# Changing a minibinder against serine acetyltransferase

The target is serine acetyltransferase from Eubacteriales, possibly a single domain of it.

Target sequence: MLEINMDHFRLFGNEKIAIRSFKDYRFLYMYCWRKIKAGSRMTLLYKVILKNLRRHYHIEIPYTVEIGEGFSMDHAYDITINSKAIIGKNVTMYKGSTIGCDAKGVPVLGDLVYVGLNATIVGGVRIGNNVLIAANSFVNFNVPSNSVVLGNPGQIHFKENSTKGYLLNIVR

Starting binder: RSDREVLDILLDLFMEMFDVLFRQARNDDRRDGDDRRQRRVRARNRREALEIYRRAQRVVERSGASDEERRQMIEEFRELLELF

Predicted starting complex, target first:
């Protein structure tokens, strides 16, 4: 099962890529990104497509980022990921969210993480599994699994299944 | 024919394939209810995609590349063609 098919499942609820899927620029972006990452012989075309998408939607995800399968973007606009970030499976980033570096390093995110509208995660921090980073939250500290983070500065609240209802079509 | 020229030709053909794919995607989104027209457009686009694939095959066959290199060069064209 290819990572591209898992990303497709996160967006559309099925693994079968159709021609109409390519009208969704979120899928088109990840299709091209995954192909480049895998060393496609058509990398130059894919890079042109991604350059156009970056110019139009301001999505900045370097090919050096490690991203687990089932990655999705909600209202995909102005999303930034640092080149050295590591991101697990079934992660969603909402409009305006940022995963950035600081002097101490770059974030590592686990599985089942929702990064809300305009949320910021920066620095050499670890984000666990099943973590909801609420809209407009600022995170520069470690976040344990099964958490909700609210506010700027962010505050951690324990919650099992914190991402239920926020992460759709989870890939198993 | 140099490896650079083959790749340039293949990239142009691959761009044409994506153009057909996007055109078909727009046809799939139409909501006017004219199913007969939509079927005709889909058939035309499939024929065009197949022709692009055949052109890519000929370019690869004339390239002097090894059998494995040829399969790798054409595989992404085949993946897109199969969507039609």
């Amino acid at each position: 099962m290819l990572e591209i098919n898992m990303d497709h499942f996160r967006l559309f609820g099925n693994e079968k890529i159709a021609i109409r899927s390519f009208k969704d620029y979120r899928f088109l972006y990840m299709y091209c990104w995954r192909k480049i990452k895998a060393g496609s012989r058509m990398t130059l075309l894919y890079k042109v497509i991604l350059k156009n998408l970056r110019r139009h939607y301001h999505i900045e995800i370097p090919y050096t980022v490690e991203i687990g399968e089932g990655f999705s973007m909600d209202h995909a606009y102005d999303i930034t990921i640092n080149s050295k970030a590591i991101i697990g499976k079934n992660v969603t980033m909402y409009k305006g969210s940022t995963i950035g570096c600081d002097a101490k390093g770059v974030p590592v995110l686990g599985d089942l993480v929702y990064v809300g509208l305009n949320a910021t995660i920066v620095g050499g921090v670890r984000i666990g599994n099943n973590v909801l980073i609420a809209a407009n939250s600022f995170v520069n500290f470690n976040v344990p699994s099964n958490s909700v983070v609210l506010g700027n500065p962010g505050q951690i609240h324990f919650k099992e299944n914190s991402t239920k209802g926020y992460l759709l079509n989870i890939v198993r | 024919r140099s490896d650079r020229e083959v790749l340039d030709i293949l990239l142009d053909l691959f761009m044409e394939m994506f153009d057909v794919l996007f055109r078909q995607a727009r046809n799939d989104d139409r909501r006017d209810g004219d199913d007969r027209r939509q079927r005709r457009v889909r058939a035309r686009n499939r024929r065009e995609a197949l022709e692009i694939y055949r052109r890519a095959q000929r370019v690869v066959e004339r390239s002097g590349a090894s059998d494995e290199e040829r399969r790798q060069m054409i595989e992404e064209f085949r993946e897109l063609l199969e969507l039609f």

Every structure here is a prediction, and every statement about binding is inferred from those predictions rather than measured.

## Round 1: Glu76Leu + Leu80Arg

The binder's Glu76 hydrogen-bonds to the target's Ser40 and Tyr46, while Leu80 grazes target Tyr31. What does Glu76Leu + Leu80Arg do to the starting design, our first baseline?

Result: The pair is expected to hurt binding badly. The variant cannot be placed reliably on the target. Leucine cannot make glutamate's hydrogen bonds, a possible cause, but this round does not separate the changes.

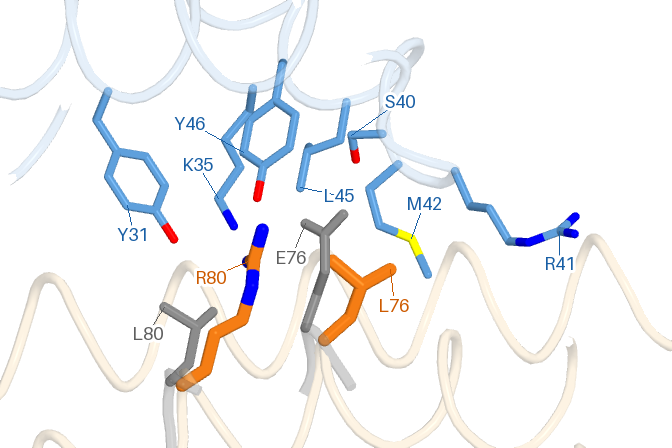
Glu76Leu + Leu80Arg laid onto the baseline's pose near target Tyr31, Ser40 and Tyr46, with old side chains gray, new ones orange and target residues blue. In every panel, a dashed line is a polar contact in that particular model; the text follows the consensus of the predictions, so the two can differ.

## Round 2: Leu21Ala + Gln24His

In the binder's first helix, Leu21 rests against target Ile19 and Phe22, and Gln24 also meets Ile19. How does Leu21Ala + Gln24His fare?

Result: These changes are expected to hurt a great deal, and no dependable binding position emerges. Alanine may leave a gap over the hydrophobic patch, though histidine could share the blame.

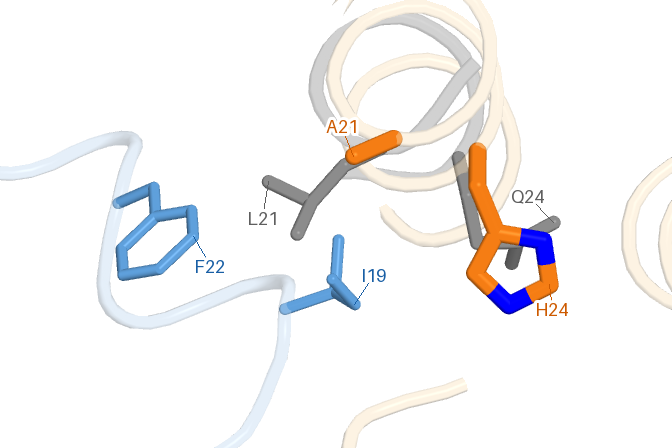
Leu21Ala + Gln24His beside target Ile19 and Phe22.

## Round 3: Phe22Tyr + Leu83Arg

The binder's Phe22 touches target Leu28, and Leu83, in the third helix, lies against target Ile17, Ile19 and Phe22. What follows from Phe22Tyr + Leu83Arg?

Result: Binding is expected to suffer severely, with the complex left uncertain. Both changes bring polar groups to nonpolar contacts. Burying arginine's charge seems especially costly, but neither change is tested alone.

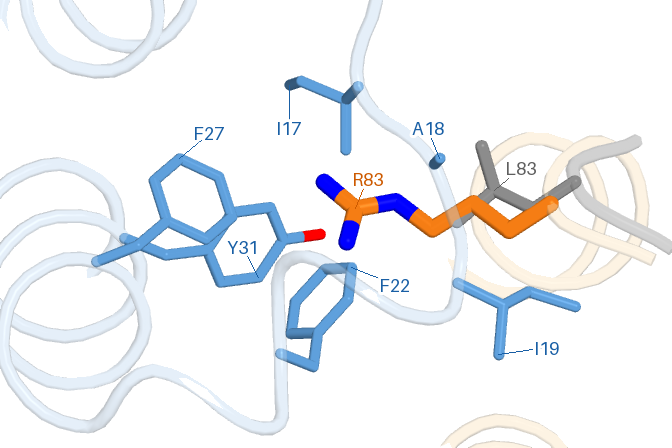
Leu83Arg laid onto the baseline's pose, near target Ile17, Ile19 and Phe22.

## Round 4: Arg26Asp

Arg26, in the binder's first helix, only brushes target Lys23. What happens when Arg26Asp reverses its charge?

Result: The change is expected to help, and it enters the baseline. Asp26 forms a salt bridge with Lys23. Elsewhere, binder Phe22 reaches target Phe22, and binder Met15 leaves target Leu45. The gain plausibly comes from no longer holding like charges together, from the new attraction, or from both.

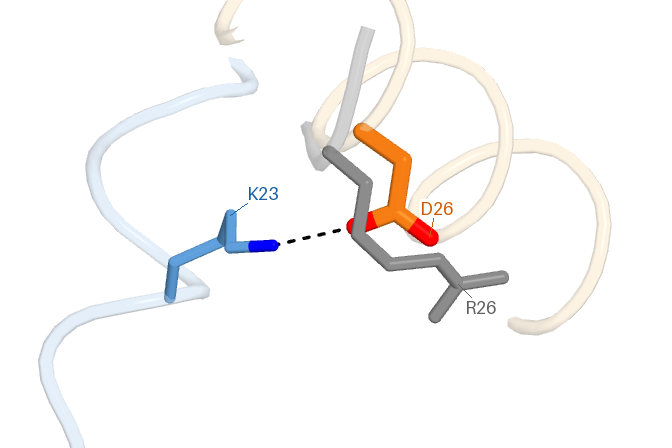
Arg26Asp next to target Lys23.

## Round 5: Glu76Ala

Glu76, in the binder's third helix, hydrogen-bonds to target Ser40 and Tyr46. What is the effect of Glu76Ala?

Result: This is expected to hurt. Ala76 makes only faint contact with Tyr46. The first helix's contacts also shift: binder Leu11 trades target Met42 and Leu44 for Leu45, and binder Phe14 loses Met42. The hydrogen bonds probably help hold this end of the interface in register.

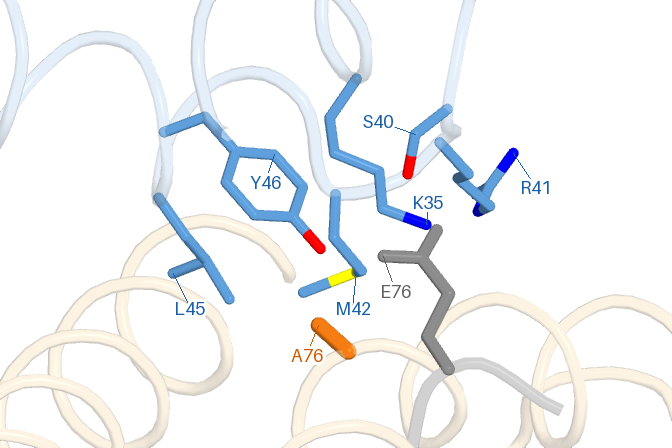
Glu76Ala among target Ser40, Met42 and Tyr46.

## Round 6: Asp26Trp + Asp29Arg

The binder's Asp26 forms a salt bridge with target Lys23, and Asp29 pairs with both Arg20 and Lys23. Where does Asp26Trp + Asp29Arg leave the design?

Result: The pair is expected to make little difference, so the baseline stays. Trp26 leans on Lys23, while Arg29 finds no lasting partner. Binder Met15 regains target Leu45, and binder Phe77 meets target Met42. New packing may offset the lost salt bridges, or those bridges may contribute little.

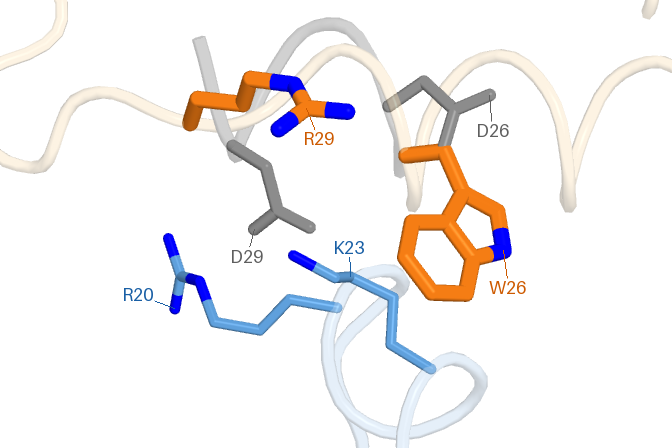
Asp26Trp + Asp29Arg near target Arg20 and Lys23.

## Round 7: Asp26Glu

Asp26Glu lengthens the binder side chain that pairs with target Lys23, keeping its charge. What comes of it?

Result: Predicted binding is essentially unchanged, and Asp26 is kept. Glu26 only skims Lys23, without a salt bridge. Together with the tryptophan variant, this suggests that round 4 owes more to removing arginine than to forming that particular bridge.

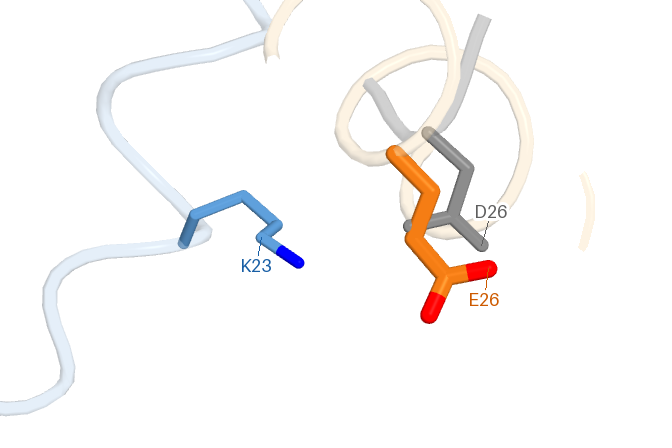
Asp26Glu alongside target Lys23.

## Round 8: Phe84Asp

The binder's terminal residue, Phe84, sits against target Ile19. How does Phe84Asp play out?

Result: On its own, this change is expected to hurt greatly. The binder no longer has a convincing position on the target. A short, charged side chain probably cannot cover Ile19 as the ring does, and the ring may also support the binder's own fold.

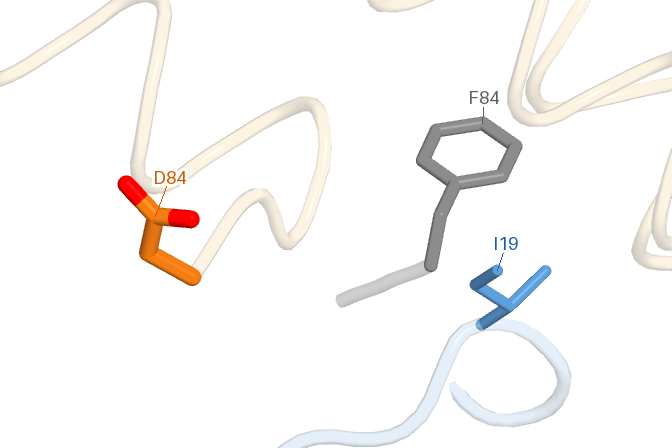
Phe84Asp laid onto the baseline's pose beside target Ile19.

## Round 9: Glu76Ile + Phe84Tyr

The binder's Glu76 hydrogen-bonds to target Ser40 and Tyr46, and Phe84 contacts target Ile19. What about Glu76Ile + Phe84Tyr?

Result: Together they are expected to hurt considerably. Tyr84 still meets Ile19 and Ile76 presses against Tyr46, but the hydrogen bonds are gone. Binder Leu11 and Phe14 lose target Met42, as they do with Glu76Ala. That resemblance points toward position 76, although tyrosine's added hydroxyl may contribute.

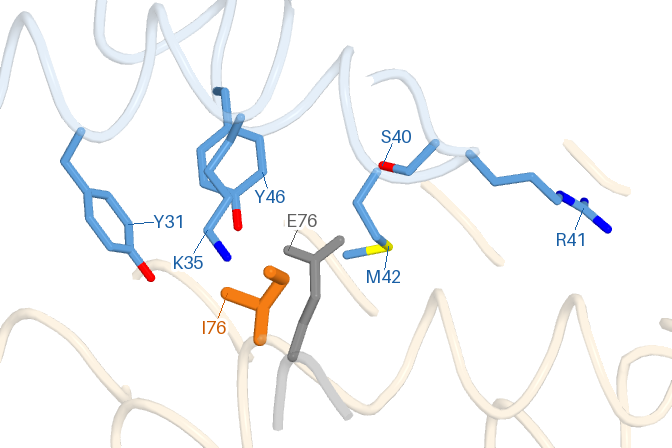
Glu76Ile near target Ser40, Met42 and Tyr46.

## Round 10: Leu21Phe

The binder's Leu21 nestles against target Ile19 and Phe22. What does the larger hydrophobic side chain of Leu21Phe bring?

Result: It is expected to hurt substantially. Phe21 touches the same residues, so the contacts do not explain the drop. The rigid ring may fit poorly in a space suited to leucine.

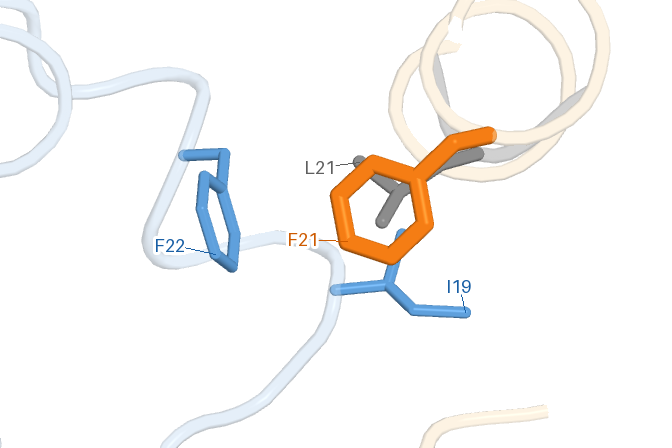
Leu21Phe against target Ile19 and Phe22.

## Round 11: Glu76Leu

Glu76Leu now comes alone, replacing the binder's hydrogen-bond partner for target Ser40 and Tyr46. How does it compare with the baseline?

Result: Binding is expected to be hurt badly, and no trustworthy complex is predicted. Leucine could therefore account for round 1 without Leu80Arg. Every nonpolar replacement tried here loses ground, which suggests that the site needs hydrogen bonding and that nonpolar bulk is no substitute.

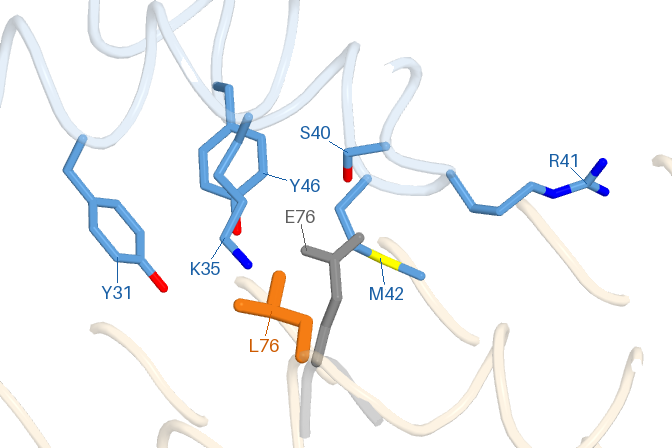
Glu76Leu laid onto the baseline's pose, near target Ser40 and Tyr46.

## Round 12: Met73Leu

Met73, in the binder's third helix, lies along target Arg41. What does Met73Leu do?

Result: This swap is expected to help and joins Arg26Asp in the baseline. Leu73 keeps the Arg41 contact, so no new partner accounts for the gain. Leucine is less flexible than methionine and may present a steadier surface.

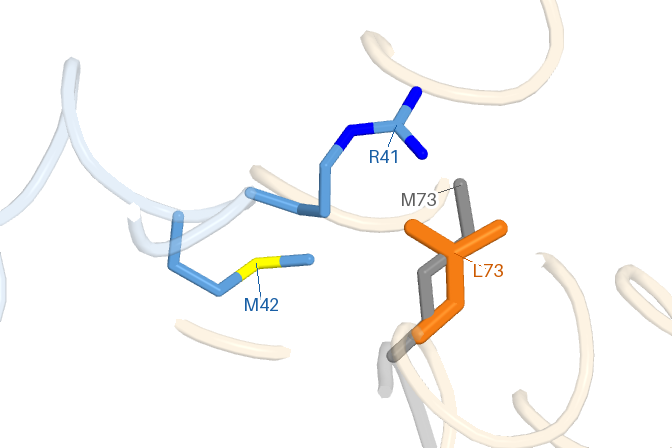
Met73Leu beside target Arg41 and Met42.

## Round 13: Phe14Asn + Gly64Ala

The binder's Phe14 contacts target Met42, Leu45 and Tyr46, while Gly64 sits in a loop with no stable target contact. How does Phe14Asn + Gly64Ala turn out?

Result: The pair is expected to hurt. Asn14 retains Met42 and Leu45 but loses Tyr46, and Ala64 likewise has no partner. A smaller, polar residue probably covers this hydrophobic patch less well, though replacing a loop glycine could also strain the binder.

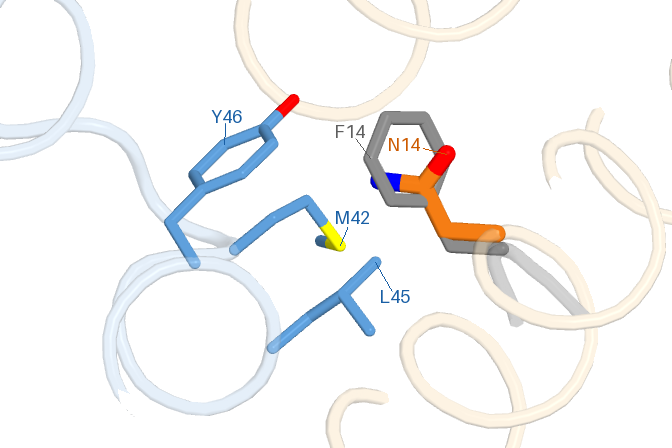
Phe14Asn near target Met42, Leu45 and Tyr46.

## Round 14: Met15Ala + Asp28Leu

In the current baseline, binder Met15 touches target Leu45, and binder Asp28 just grazes target Ile19 and Arg20. What results from Met15Ala + Asp28Leu?

Result: The combination is expected to help, and both changes are carried forward. Ala15 still reaches Leu45, and the binder's new Leu28 settles against Ile19 and Arg20. Binder Asp29 gains packing with target Lys23, while the Phe22 residues of the two chains part. Leucine plausibly extends the hydrophobic cover over Ile19, but neither change can be credited separately.

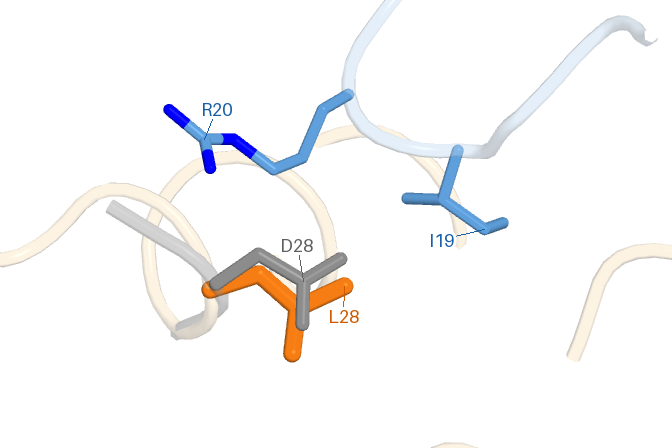
Asp28Leu next to target Ile19 and Arg20.

## Round 15: Leu7Trp + Phe22Arg

The binder's Leu7 lightly touches target Arg41 and Met42, and its Phe22 rests on target Leu28. What is the effect of Leu7Trp + Phe22Arg?

Result: The pair is expected to hurt a great deal and is not kept. Trp7 lies against Arg41, but Arg22 holds no steady contact. Binder Glu69 and Glu76 gain salt bridges with target Arg41 and Lys35, respectively, while binder Leu11 loses target Met42 and Ala15 loses Leu45. Lost hydrophobic packing may outweigh the new charge pairs, with either change potentially responsible.

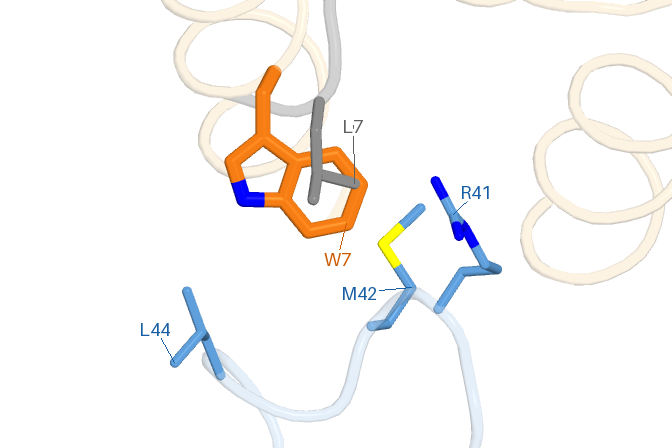
Leu7Trp near target Arg41, Met42 and Leu44.

## What this target wants from a binder

The best design overall comes from round 14 and carries Met15Ala + Arg26Asp + Asp28Leu + Met73Leu. It is predicted to bind far better than the start, with a confidently modelled interface.

Final binder: RSDREVLDILLDLFAEMFDVLFRQADNLDRRDGDDRRQRRVRARNRREALEIYRRAQRVVERSGASDEERRQLIEEFRELLELF

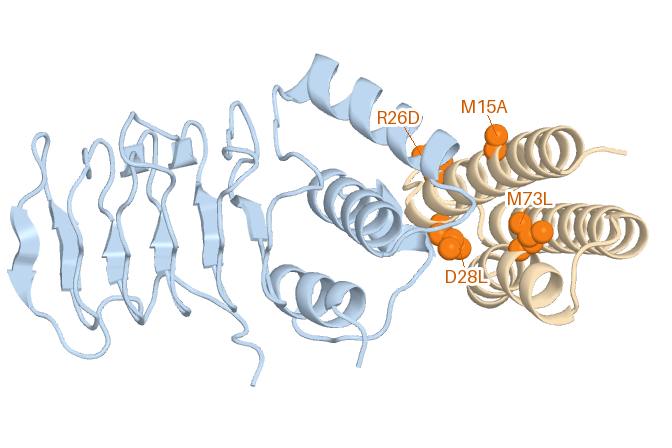
The whole final complex, with the target pale blue, the binder pale orange and side chains that differ from the start as orange spheres.

The predictions favor hydrophobic cover over two neighboring patches. Binder Leu11, Phe14, Ala15 and Phe18 meet the target's Met42, Leu44, Leu45 and Tyr46. Binder Leu21, Leu28, Leu83 and Phe84 gather around target Ile19, with Leu21, Leu83 and Phe18 also reaching target Phe22, and binder Phe22 meeting target Leu28. Shape appears to matter too: leucine is preferred to phenylalanine at binder position 21 and to methionine at 73.

Among polar contacts, the predictions most clearly favor binder Glu76, hydrogen-bonded to target Ser40 and Tyr46. Binder Asp26, Asp29 and Glu79 pair with target Lys23, Arg20 and Lys35, respectively, although the bridges at 26 and 29 look replaceable and Glu79 is untested.

The predictions argue against nonpolar residues at binder position 76, arginine at 26 and aspartate at 84. Polar or charged replacements at 14, 22 and 83 also look unfavorable, though that evidence comes only from paired changes.